# Paired replacements in an antibody Fv against a HicA-family toxin

Target, the HicA-family toxin component of a toxin-antitoxin system: MKYSELEKKLKEFGCFDTGKQVNGHPLWFSPITEKRFKMSNHKSKEVATGTLKSILKDAGINNN

Starting Fv: VH: EVQLVQSGAEVKKPGESLKISCKGSGYIFENLRIGWVRQMPGKGLEWMGDIFPYFEHEYYSEKFKVQVTISADKSISTAYLQWSSLKASDTAMYYCARYKGGGGGAMAYWGQGTLVTVSS VL: DIVMTQTPLSLSVTPGQPASISCRSSQSLVLSDGRSRLHWYLQKPGQSPQLLIYEASNRYEGVPDRFSGSGSGTDFTLKISRVEAEDVGVYYCMQSLRIPATFGQGTKVEIK

This is the structural model for those sequences.
Amino acid sequence: MKYSELEKKLKEFGCFDTGKQVNGHPLWFSPITEKRFKMSNHKSKEVATGTLKSILKDAGINNN
Amino acid sequence: EVQLVQSGAEVKKPGESLKISCKGSGYIFENLRIGWVRQMPGKGLEWMGDIFPYFEHEYYSEKFKVQVTISADKSISTAYLQWSSLKASDTAMYYCARYKGGGGGAMAYWGQGTLVTVSS
Amino acid sequence: DIVMTQTPLSLSVTPGQPASISCRSSQSLVLSDGRSRLHWYLQKPGQSPQLLIYEASNRYEGVPDRFSGSGSGTDFTLKISRVEAEDVGVYYCMQSLRIPATFGQGTKVEIK
């Protein structure tokens, strides 16, 4: 899954790009978990499996 | 400690504009979201939308998206709910509520409510 | 939108007796973290709503331990082990999994 595809999935659940950065990474927010998490500016890059699982958990989105 | 104080009751006519306020104290205002909840006379609770003041990000229920504007002024720790043209069907109690934070979207602190009456 | 259905809509209880309120959602509210995005509020007569239970089973601070929440997925229950006069009001469940957040219709609890 590319970051662009992950962004679309996150937005469908109400997550949003905050417009802020942390260590050069775009900071996102999930209204579901009320957590902030890092994404990537490299939208066509594949998301590593461990990173994908971590982001979905922080966003509160089921992987199954 | 944490308090949300809303502006006073309003009596308006159809077609008039209105902006009601919700002032937060006892916490860092911009760090937590504030939602707006409508309660029509004798009815249940309806979520209208919210704002995250630090990120200047609003969500709206589609039902209310074109009827109201949610905003905030961080410099005075105040959130707003605004109509450009009131209808009689806007007669209701309006609550602001701050999210708990880390509680999955639970609303932990509630304003006292602002009664809005719209009649000709 | 996720539809939240409460039963009963009205409940008359003898003081000191237990009460139970059901909330059913049109979609599962549990996520992979095991947390249900379901919350309970009480609106006492003439007052603003107050948070009782968050994430199905966690009592909010200051809420008496006679209140408990249970359930997962689509079926949730709020229980009051021994109803007191101060427990009178309308109880609402709310989901926060999907925008818009939605409330149940409310359950009015009265003392008989």

The site centred on target Phe16 and Phe29, which faced CDR-H2. CDR-H3 backbone groups hydrogen-bonded to target Glu34, while the light chain covered target Phe13, Ile32, Gly60 and Asn62. Residues were numbered sequentially along each chain, without an antibody numbering scheme.

Every outcome was computed from predicted structures, and nothing was measured. Each mutant was compared with the parent sequence, the best design up to that point, and only advantageous replacements were carried forward.

## Mutant 1

Light-chain p.Leu31Tyr and p.Ser32Asn altered CDR-L1, where leucine had rested on target Gly60 and Asn62 and the serine backbone had hydrogen-bonded to Asn62. The pair was predicted to be severely damaging. No reliable pose emerged, so crowding by tyrosine remained conjecture.

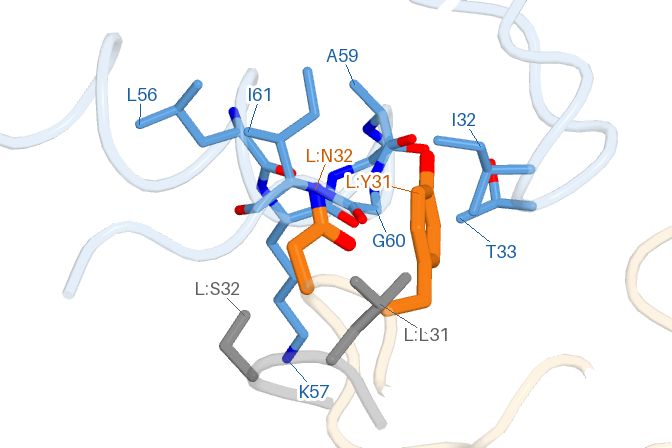
Light-chain p.Leu31Tyr and p.Ser32Asn overlaid on the parent pose, with old side chains gray, new ones orange and target residues, including Ile32 and Gly60, blue. Dashes in these pictures mark polar contacts in a single prediction; a bond that most other predictions lack is treated as absent in the text.

## Mutant 2

Heavy-chain p.His57Ile (CDR-H2) and light-chain p.Arg98Ile (CDR-L3) replaced residues lying against target Phe16 and Phe13, respectively. A strongly damaging effect was predicted. The complex could not be modelled confidently, although losing histidine's ring beside Phe16 was a plausible cost.

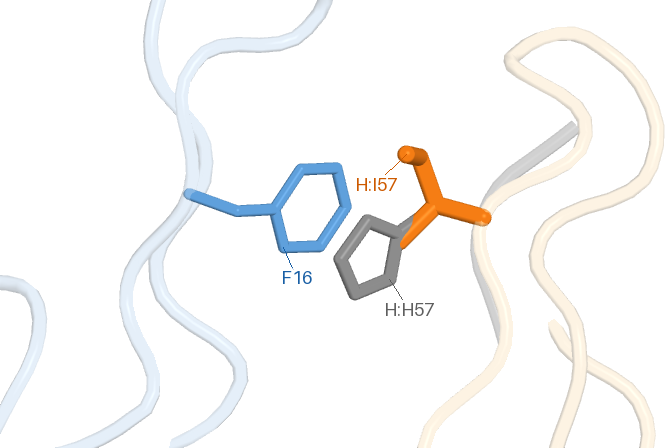
Heavy-chain p.His57Ile overlaid on the parent pose beside target Phe16.

## Mutant 3

Heavy-chain p.Tyr99Ile changed a CDR-H3 residue that grazed target Glu34, and light-chain p.Leu31Phe changed the leucine on target Gly60 and Asn62. This combination was predicted to be highly damaging. Its placement was too uncertain to implicate either replacement.

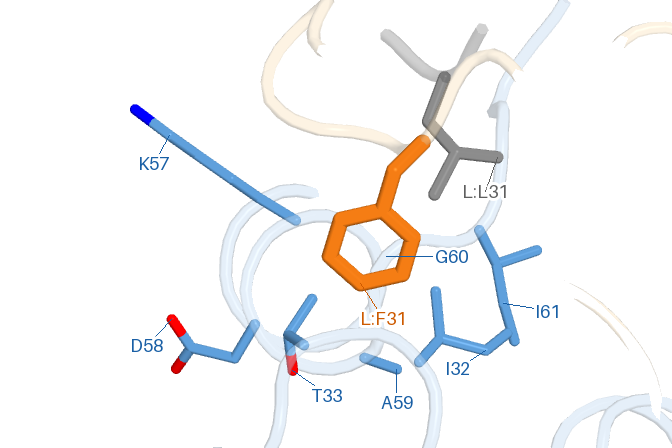
Light-chain p.Leu31Phe overlaid on the parent pose near target Ile32 and Gly60.

## Mutant 4

Light-chain p.Leu31Phe recurred with heavy-chain p.Tyr54Thr, which removed a CDR-H2 ring from target Lys20. The predicted effect was severely damaging, with no dependable pose. Three mutants now suggested that rings fitted poorly at light-chain position 31, though none tested this alone.

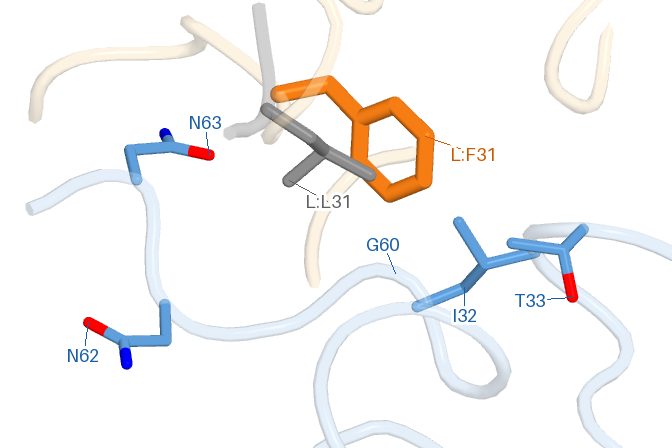
Light-chain p.Leu31Phe near target Ile32, Gly60 and Asn62.

## Mutant 5

Heavy-chain p.Arg33Trp replaced a CDR-H1 arginine that touched target Phe29 and Pro31 and formed a salt bridge with Glu34. Heavy-chain p.Gly101Lys replaced a CDR-H3 glycine that skimmed the same glutamate. Together they were predicted to be very damaging. Without a trustworthy pose, added bulk was only a possible cause.

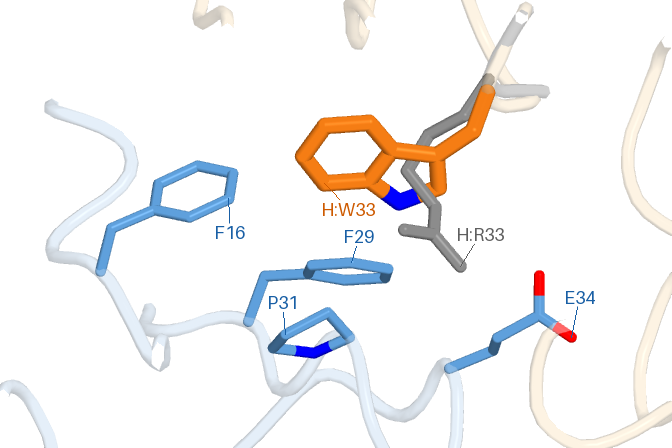
Heavy-chain p.Arg33Trp overlaid on the parent pose near target Phe29, Pro31 and Glu34.

## Mutant 6

Heavy-chain p.Phe55Tyr added a hydroxyl to a CDR-H2 ring lying among target Phe16, Thr18, Lys20 and Arg36. Light-chain p.Arg98Val shortened the side chain on target Phe13. Predicted to be advantageous, this mutant became the parent sequence.

Tyrosine contacted target Phe16, Thr18 and Phe29 and hydrogen-bonded to Arg36, while valine met target Glu12 and Phe13. The pose shifted: heavy-chain Arg33 lost its packing and salt bridge, but heavy-chain Tyr59 gained a hydrogen bond to the target Lys11 backbone. The benefit could have come from either replacement or from this resettling.

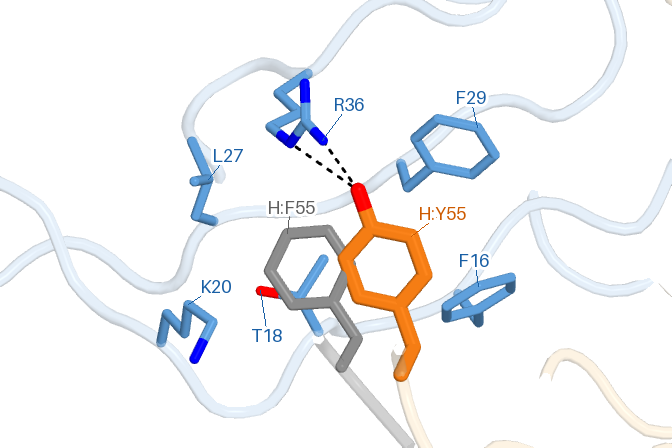
Heavy-chain p.Phe55Tyr among target Phe16, Thr18, Phe29 and Arg36.

## Mutant 7

Heavy-chain p.Phe52Val and p.His57Ser exchanged two CDR-H2 rings for small side chains. Both rings had touched target Phe16, and the phenylalanine also reached Phe29. The exchange was predicted to be severely damaging. No pose was convincing, perhaps because too little surface remained to cover the target's aromatic patch.

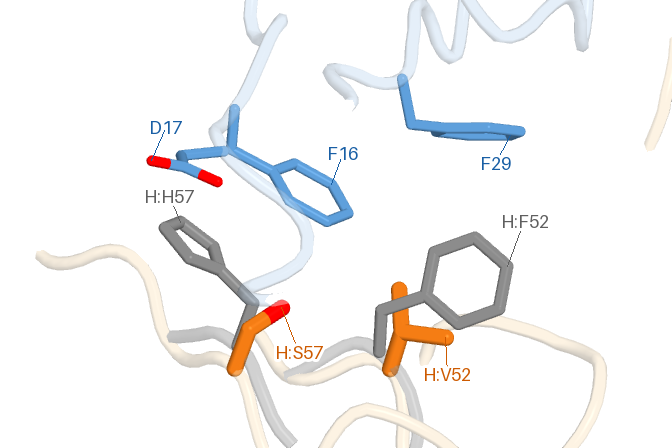
Heavy-chain p.Phe52Val and p.His57Ser overlaid on the parent pose near target Phe16 and Phe29.

## Mutant 8

Heavy-chain p.Phe52Tyr modified the ring on target Phe16 and Phe29, while light-chain p.Ser32Leu replaced a serine hydrogen-bonded to target Asn62. The pair was predicted to be advantageous, and both entered the parent sequence.

Tyrosine retained both aromatic partners. Leucine lay across target Gly60, Ile61 and Asn62, with a backbone hydrogen bond to Asn62. Broader coverage of this loop probably helped, although the tyrosine's share was unresolved.

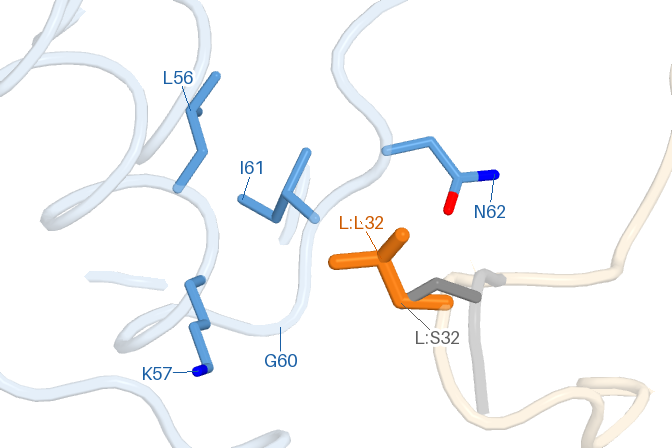
Light-chain p.Ser32Leu beside target Gly60, Ile61 and Asn62.

## Mutant 9

Heavy-chain p.Tyr54Ser trimmed a residue now only brushing target Lys20 and Arg36. Light-chain p.Leu31Lys introduced charge where leucine now met target Phe13 and Ile32. A damaging effect was predicted.

Serine made no consistent contact, and lysine merely grazed target Gly60. The pose moved, restoring the heavy-chain Arg33 salt bridge but removing two hydrogen bonds from heavy-chain Tyr59. Lysine probably suited the nonpolar patch poorly.

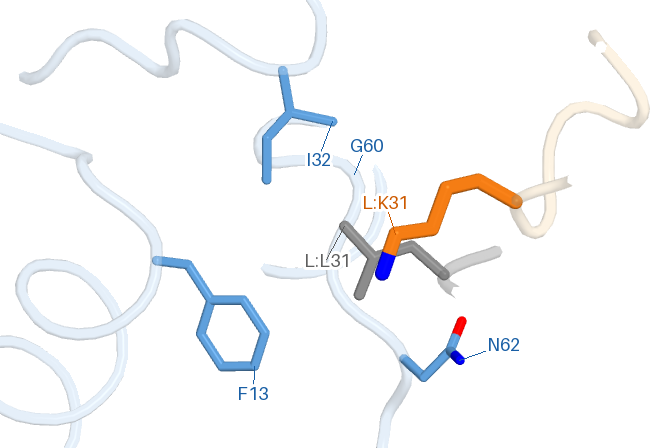
Light-chain p.Leu31Lys near target Phe13, Ile32 and Gly60.

## Mutant 10

Heavy-chain p.Gly103Val enlarged a CDR-H3 residue lightly touching target Pro31 and Ile32. Light-chain p.Ile99Tyr changed a CDR-L3 residue that rested on target Gly14 and shared a backbone hydrogen bond with Glu12. The mutant was predicted to be strongly damaging. Tyrosine kept those contacts and valine packed against target Ile32, so the contacts did not explain the loss.

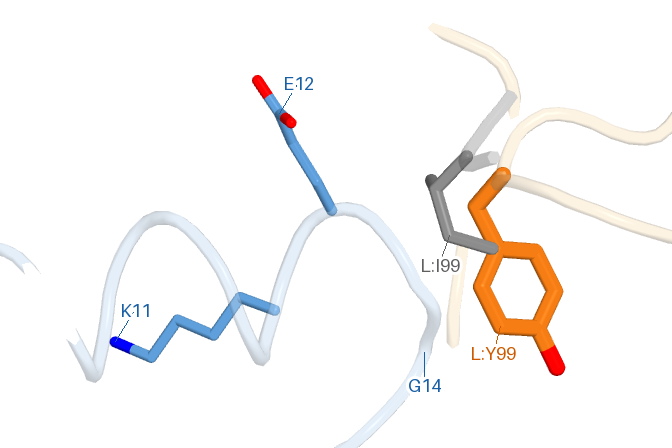
Light-chain p.Ile99Tyr beside target Lys11, Glu12 and Gly14.

## Mutant 11

Heavy-chain p.His57Phe swapped rings on target Phe16, and light-chain p.Val30Tyr changed a CDR-L1 residue whose backbone hydrogen-bonded to target Asn62. These replacements were predicted to be damaging. Phenylalanine still met Phe16, but tyrosine scarcely reached Asn62. The missing bond, or the loss of histidine's polarity, may have mattered.

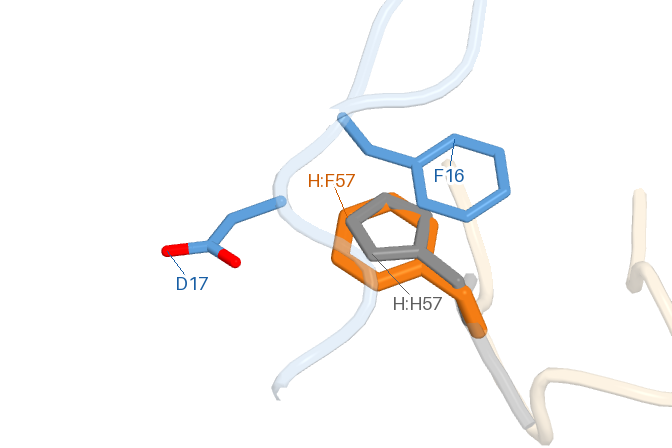
Heavy-chain p.His57Phe beside target Phe16 and Asp17.

## Mutant 12

Light-chain p.Leu31Ile reshaped the side chain on target Phe13 and Ile32, while light-chain p.Val98Lys replaced the valine on target Glu12 and Phe13. An advantageous effect was predicted, making this the parent sequence.

Lysine kept both contacts and added a salt bridge to target Glu12, a plausible source of the gain. Isoleucine retained only target Ile32. Elsewhere, light-chain Leu32 reached target Lys57 and traded its backbone bond from Asn62 to Gly60, and heavy-chain Gly103 bonded to target Glu34. Hydrogen bonds to target Arg36 and Lys11 disappeared, suggesting that neither was essential.

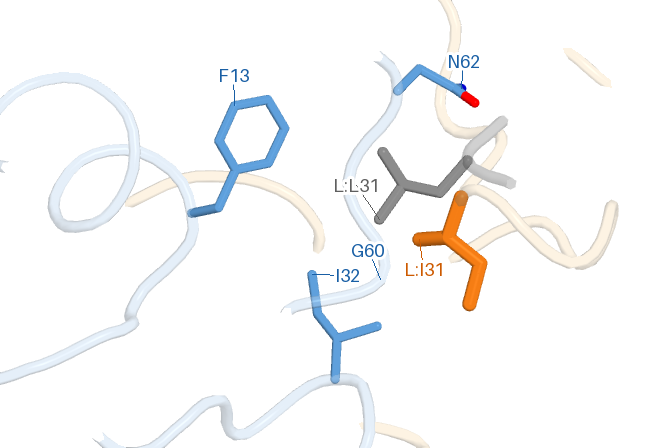
Light-chain p.Leu31Ile near target Phe13, Ile32 and Gly60.

## Mutant 13

In CDR-L3, light-chain p.Leu97Phe changed the leucine on target Phe13, and light-chain p.Ile99Leu changed the isoleucine at target Glu12 and Gly14. The combination was predicted to be damaging. Both positions kept their partners, leaving the decline unexplained.

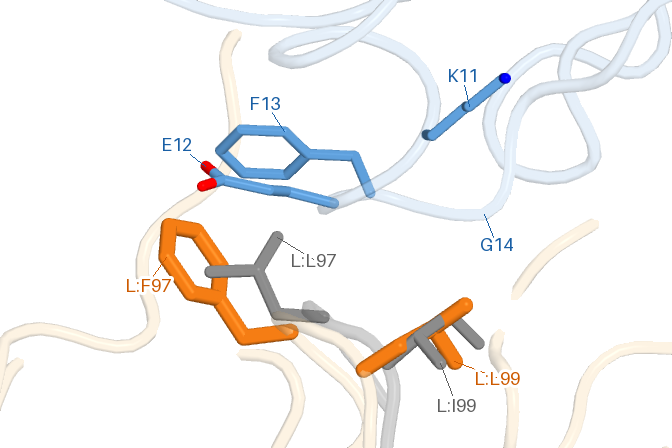
Light-chain p.Leu97Phe and p.Ile99Leu beside target Glu12, Phe13 and Gly14.

## Mutant 14

Heavy-chain p.Tyr55Leu and p.His57Ser replaced two rings on target Phe16, of which the tyrosine also covered Thr18 and Phe29. The predicted effect was highly damaging.

Leucine lay instead against target Asp17, Thr18 and Gly19, and serine found no stable partner. Heavy-chain Tyr52 lost target Phe29, and heavy-chain Tyr59 lost target Phe16, suggesting that the CDR-H2 rings worked as a group.

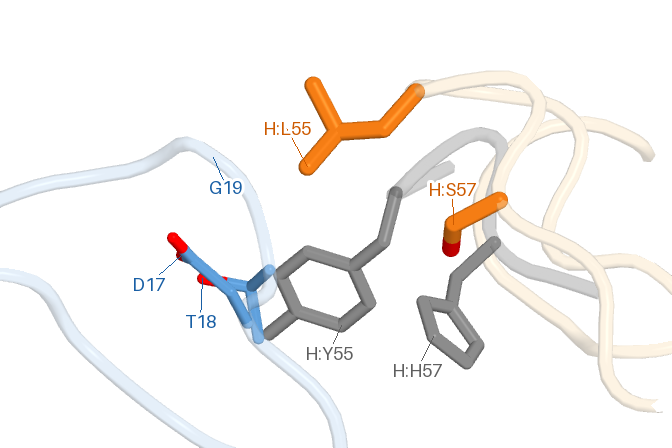
Heavy-chain p.Tyr55Leu and p.His57Ser near target Asp17, Thr18 and Gly19, with the parent overlaid on the mutant pose.

## Mutant 15

Heavy-chain p.Gly102Ile (CDR-H3) and light-chain p.Val30Leu changed residues whose backbones hydrogen-bonded to target Glu34 and Asn62, respectively. They were predicted to be tolerated, with essentially no change, and the parent sequence stayed. Isoleucine only brushed Glu34, whereas leucine preserved the Asn62 bond, apparently a fair substitute for valine.

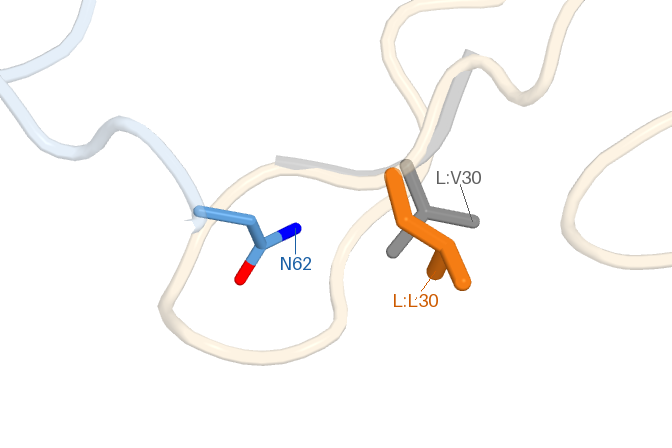
Light-chain p.Val30Leu beside target Asn62.

## Mutant 16

Light-chain p.Ile31Tyr replaced the residue on target Ile32, and light-chain p.Leu32Gln replaced the one spanning target Lys57, Gly60 and Asn62. This pair was predicted to be severely damaging.

Tyrosine still touched target Ile32, but glutamine kept only its packing against Gly60, and light-chain Val30 lost its bond to target Asn62. As in mutant 1, a ring followed by a polar amide seemed ill-suited to this surface.

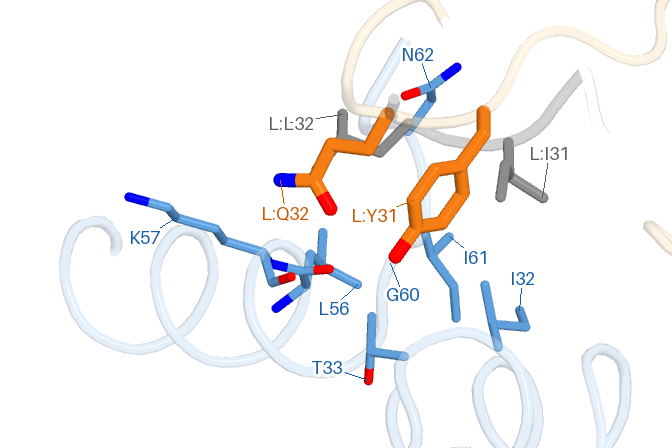
Light-chain p.Ile31Tyr and p.Leu32Gln near target Ile32, Lys57, Gly60 and Asn62.

## Mutant 17

Heavy-chain p.Gly101Val changed the glycine skimming target Glu34, alongside light-chain p.Val30Ile at the backbone link to target Asn62. Predicted to be tolerated but neutral, they were not retained. Isoleucine kept the link, valine had no persistent contact, and heavy-chain Gly103 lost its Glu34 bond. One CDR-H3 bond to that glutamate again appeared dispensable.

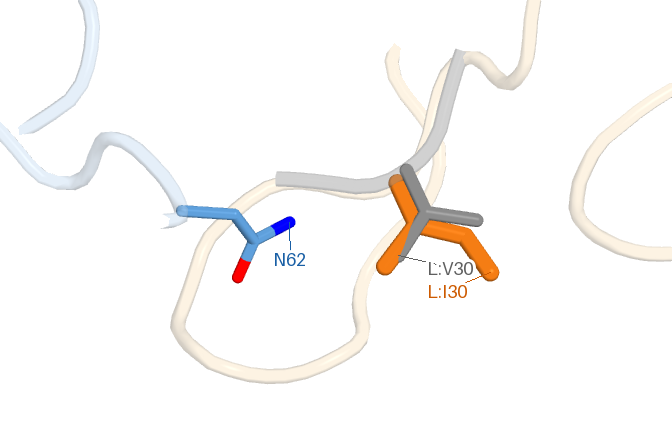
Light-chain p.Val30Ile beside target Asn62.

## Mutant 18

Heavy-chain p.Tyr52Ile and p.Tyr55Leu substituted aliphatic side chains for the tyrosines on target Phe16 and Phe29. A strongly damaging effect was predicted. Isoleucine hardly reached either ring, leucine kept both but lost target Thr18, and heavy-chain Tyr59 lost target Lys11 and Cys15. Branched side chains probably could not reproduce the broad, flat packing of aromatics.

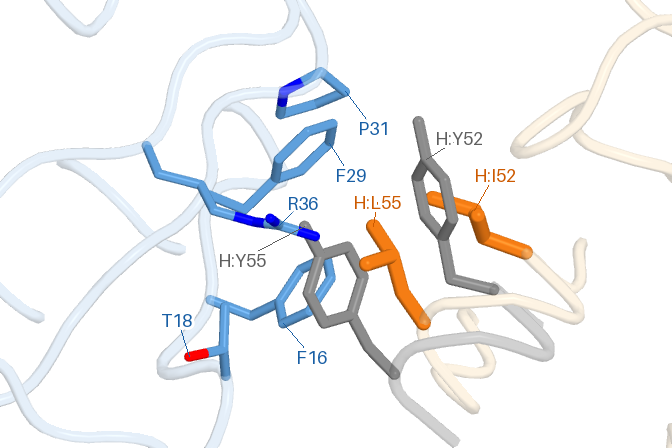
Heavy-chain p.Tyr52Ile and p.Tyr55Leu near target Phe16, Thr18 and Phe29.

## The resulting design

Mutant 12 was the overall best, with a confidently modelled interface, and was predicted to be far better than the start. It carried heavy-chain p.Phe52Tyr and p.Phe55Tyr with light-chain p.Leu31Ile, p.Ser32Leu and p.Arg98Lys.

Final Fv: VH: EVQLVQSGAEVKKPGESLKISCKGSGYIFENLRIGWVRQMPGKGLEWMGDIYPYYEHEYYSEKFKVQVTISADKSISTAYLQWSSLKASDTAMYYCARYKGGGGGAMAYWGQGTLVTVSS VL: DIVMTQTPLSLSVTPGQPASISCRSSQSLVILDGRSRLHWYLQKPGQSPQLLIYEASNRYEGVPDRFSGSGSGTDFTLKISRVEAEDVGVYYCMQSLKIPATFGQGTKVEIK

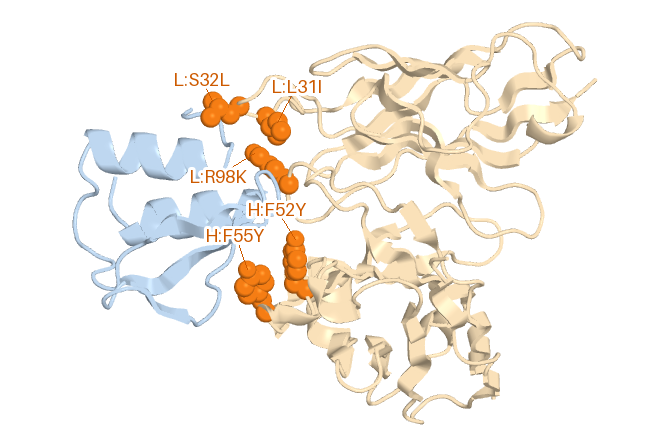
The whole final complex, with the target pale blue, the binder pale orange and side chains differing from the start as orange spheres.

## What the predictions favored

Because replacements came in pairs, preferences at single positions remained inferences. Over target Phe16 and Phe29, the predictions favored a cluster of rings: heavy-chain Tyr52, Tyr55, His57 and Tyr59. Heavy-chain Gly102 and Gly103 supplied backbone bonds to target Glu34, though losing one was tolerated.

In the light chain, they favored aliphatic residues at positions 31 and 32, with isoleucine against target Ile32 and leucine along the target Gly60 loop. Light-chain Lys98 offered a positive charge for target Glu12, flanked by light-chain Leu97 and Ile99, which were best left unchanged. Light-chain position 30 accepted valine, leucine or isoleucine, each preserving the backbone bond to target Asn62.

The predictions argued against removing rings at heavy-chain positions 52, 55 and 57, placing aromatics or lysine at light-chain position 31, and putting polar amides at light-chain position 32.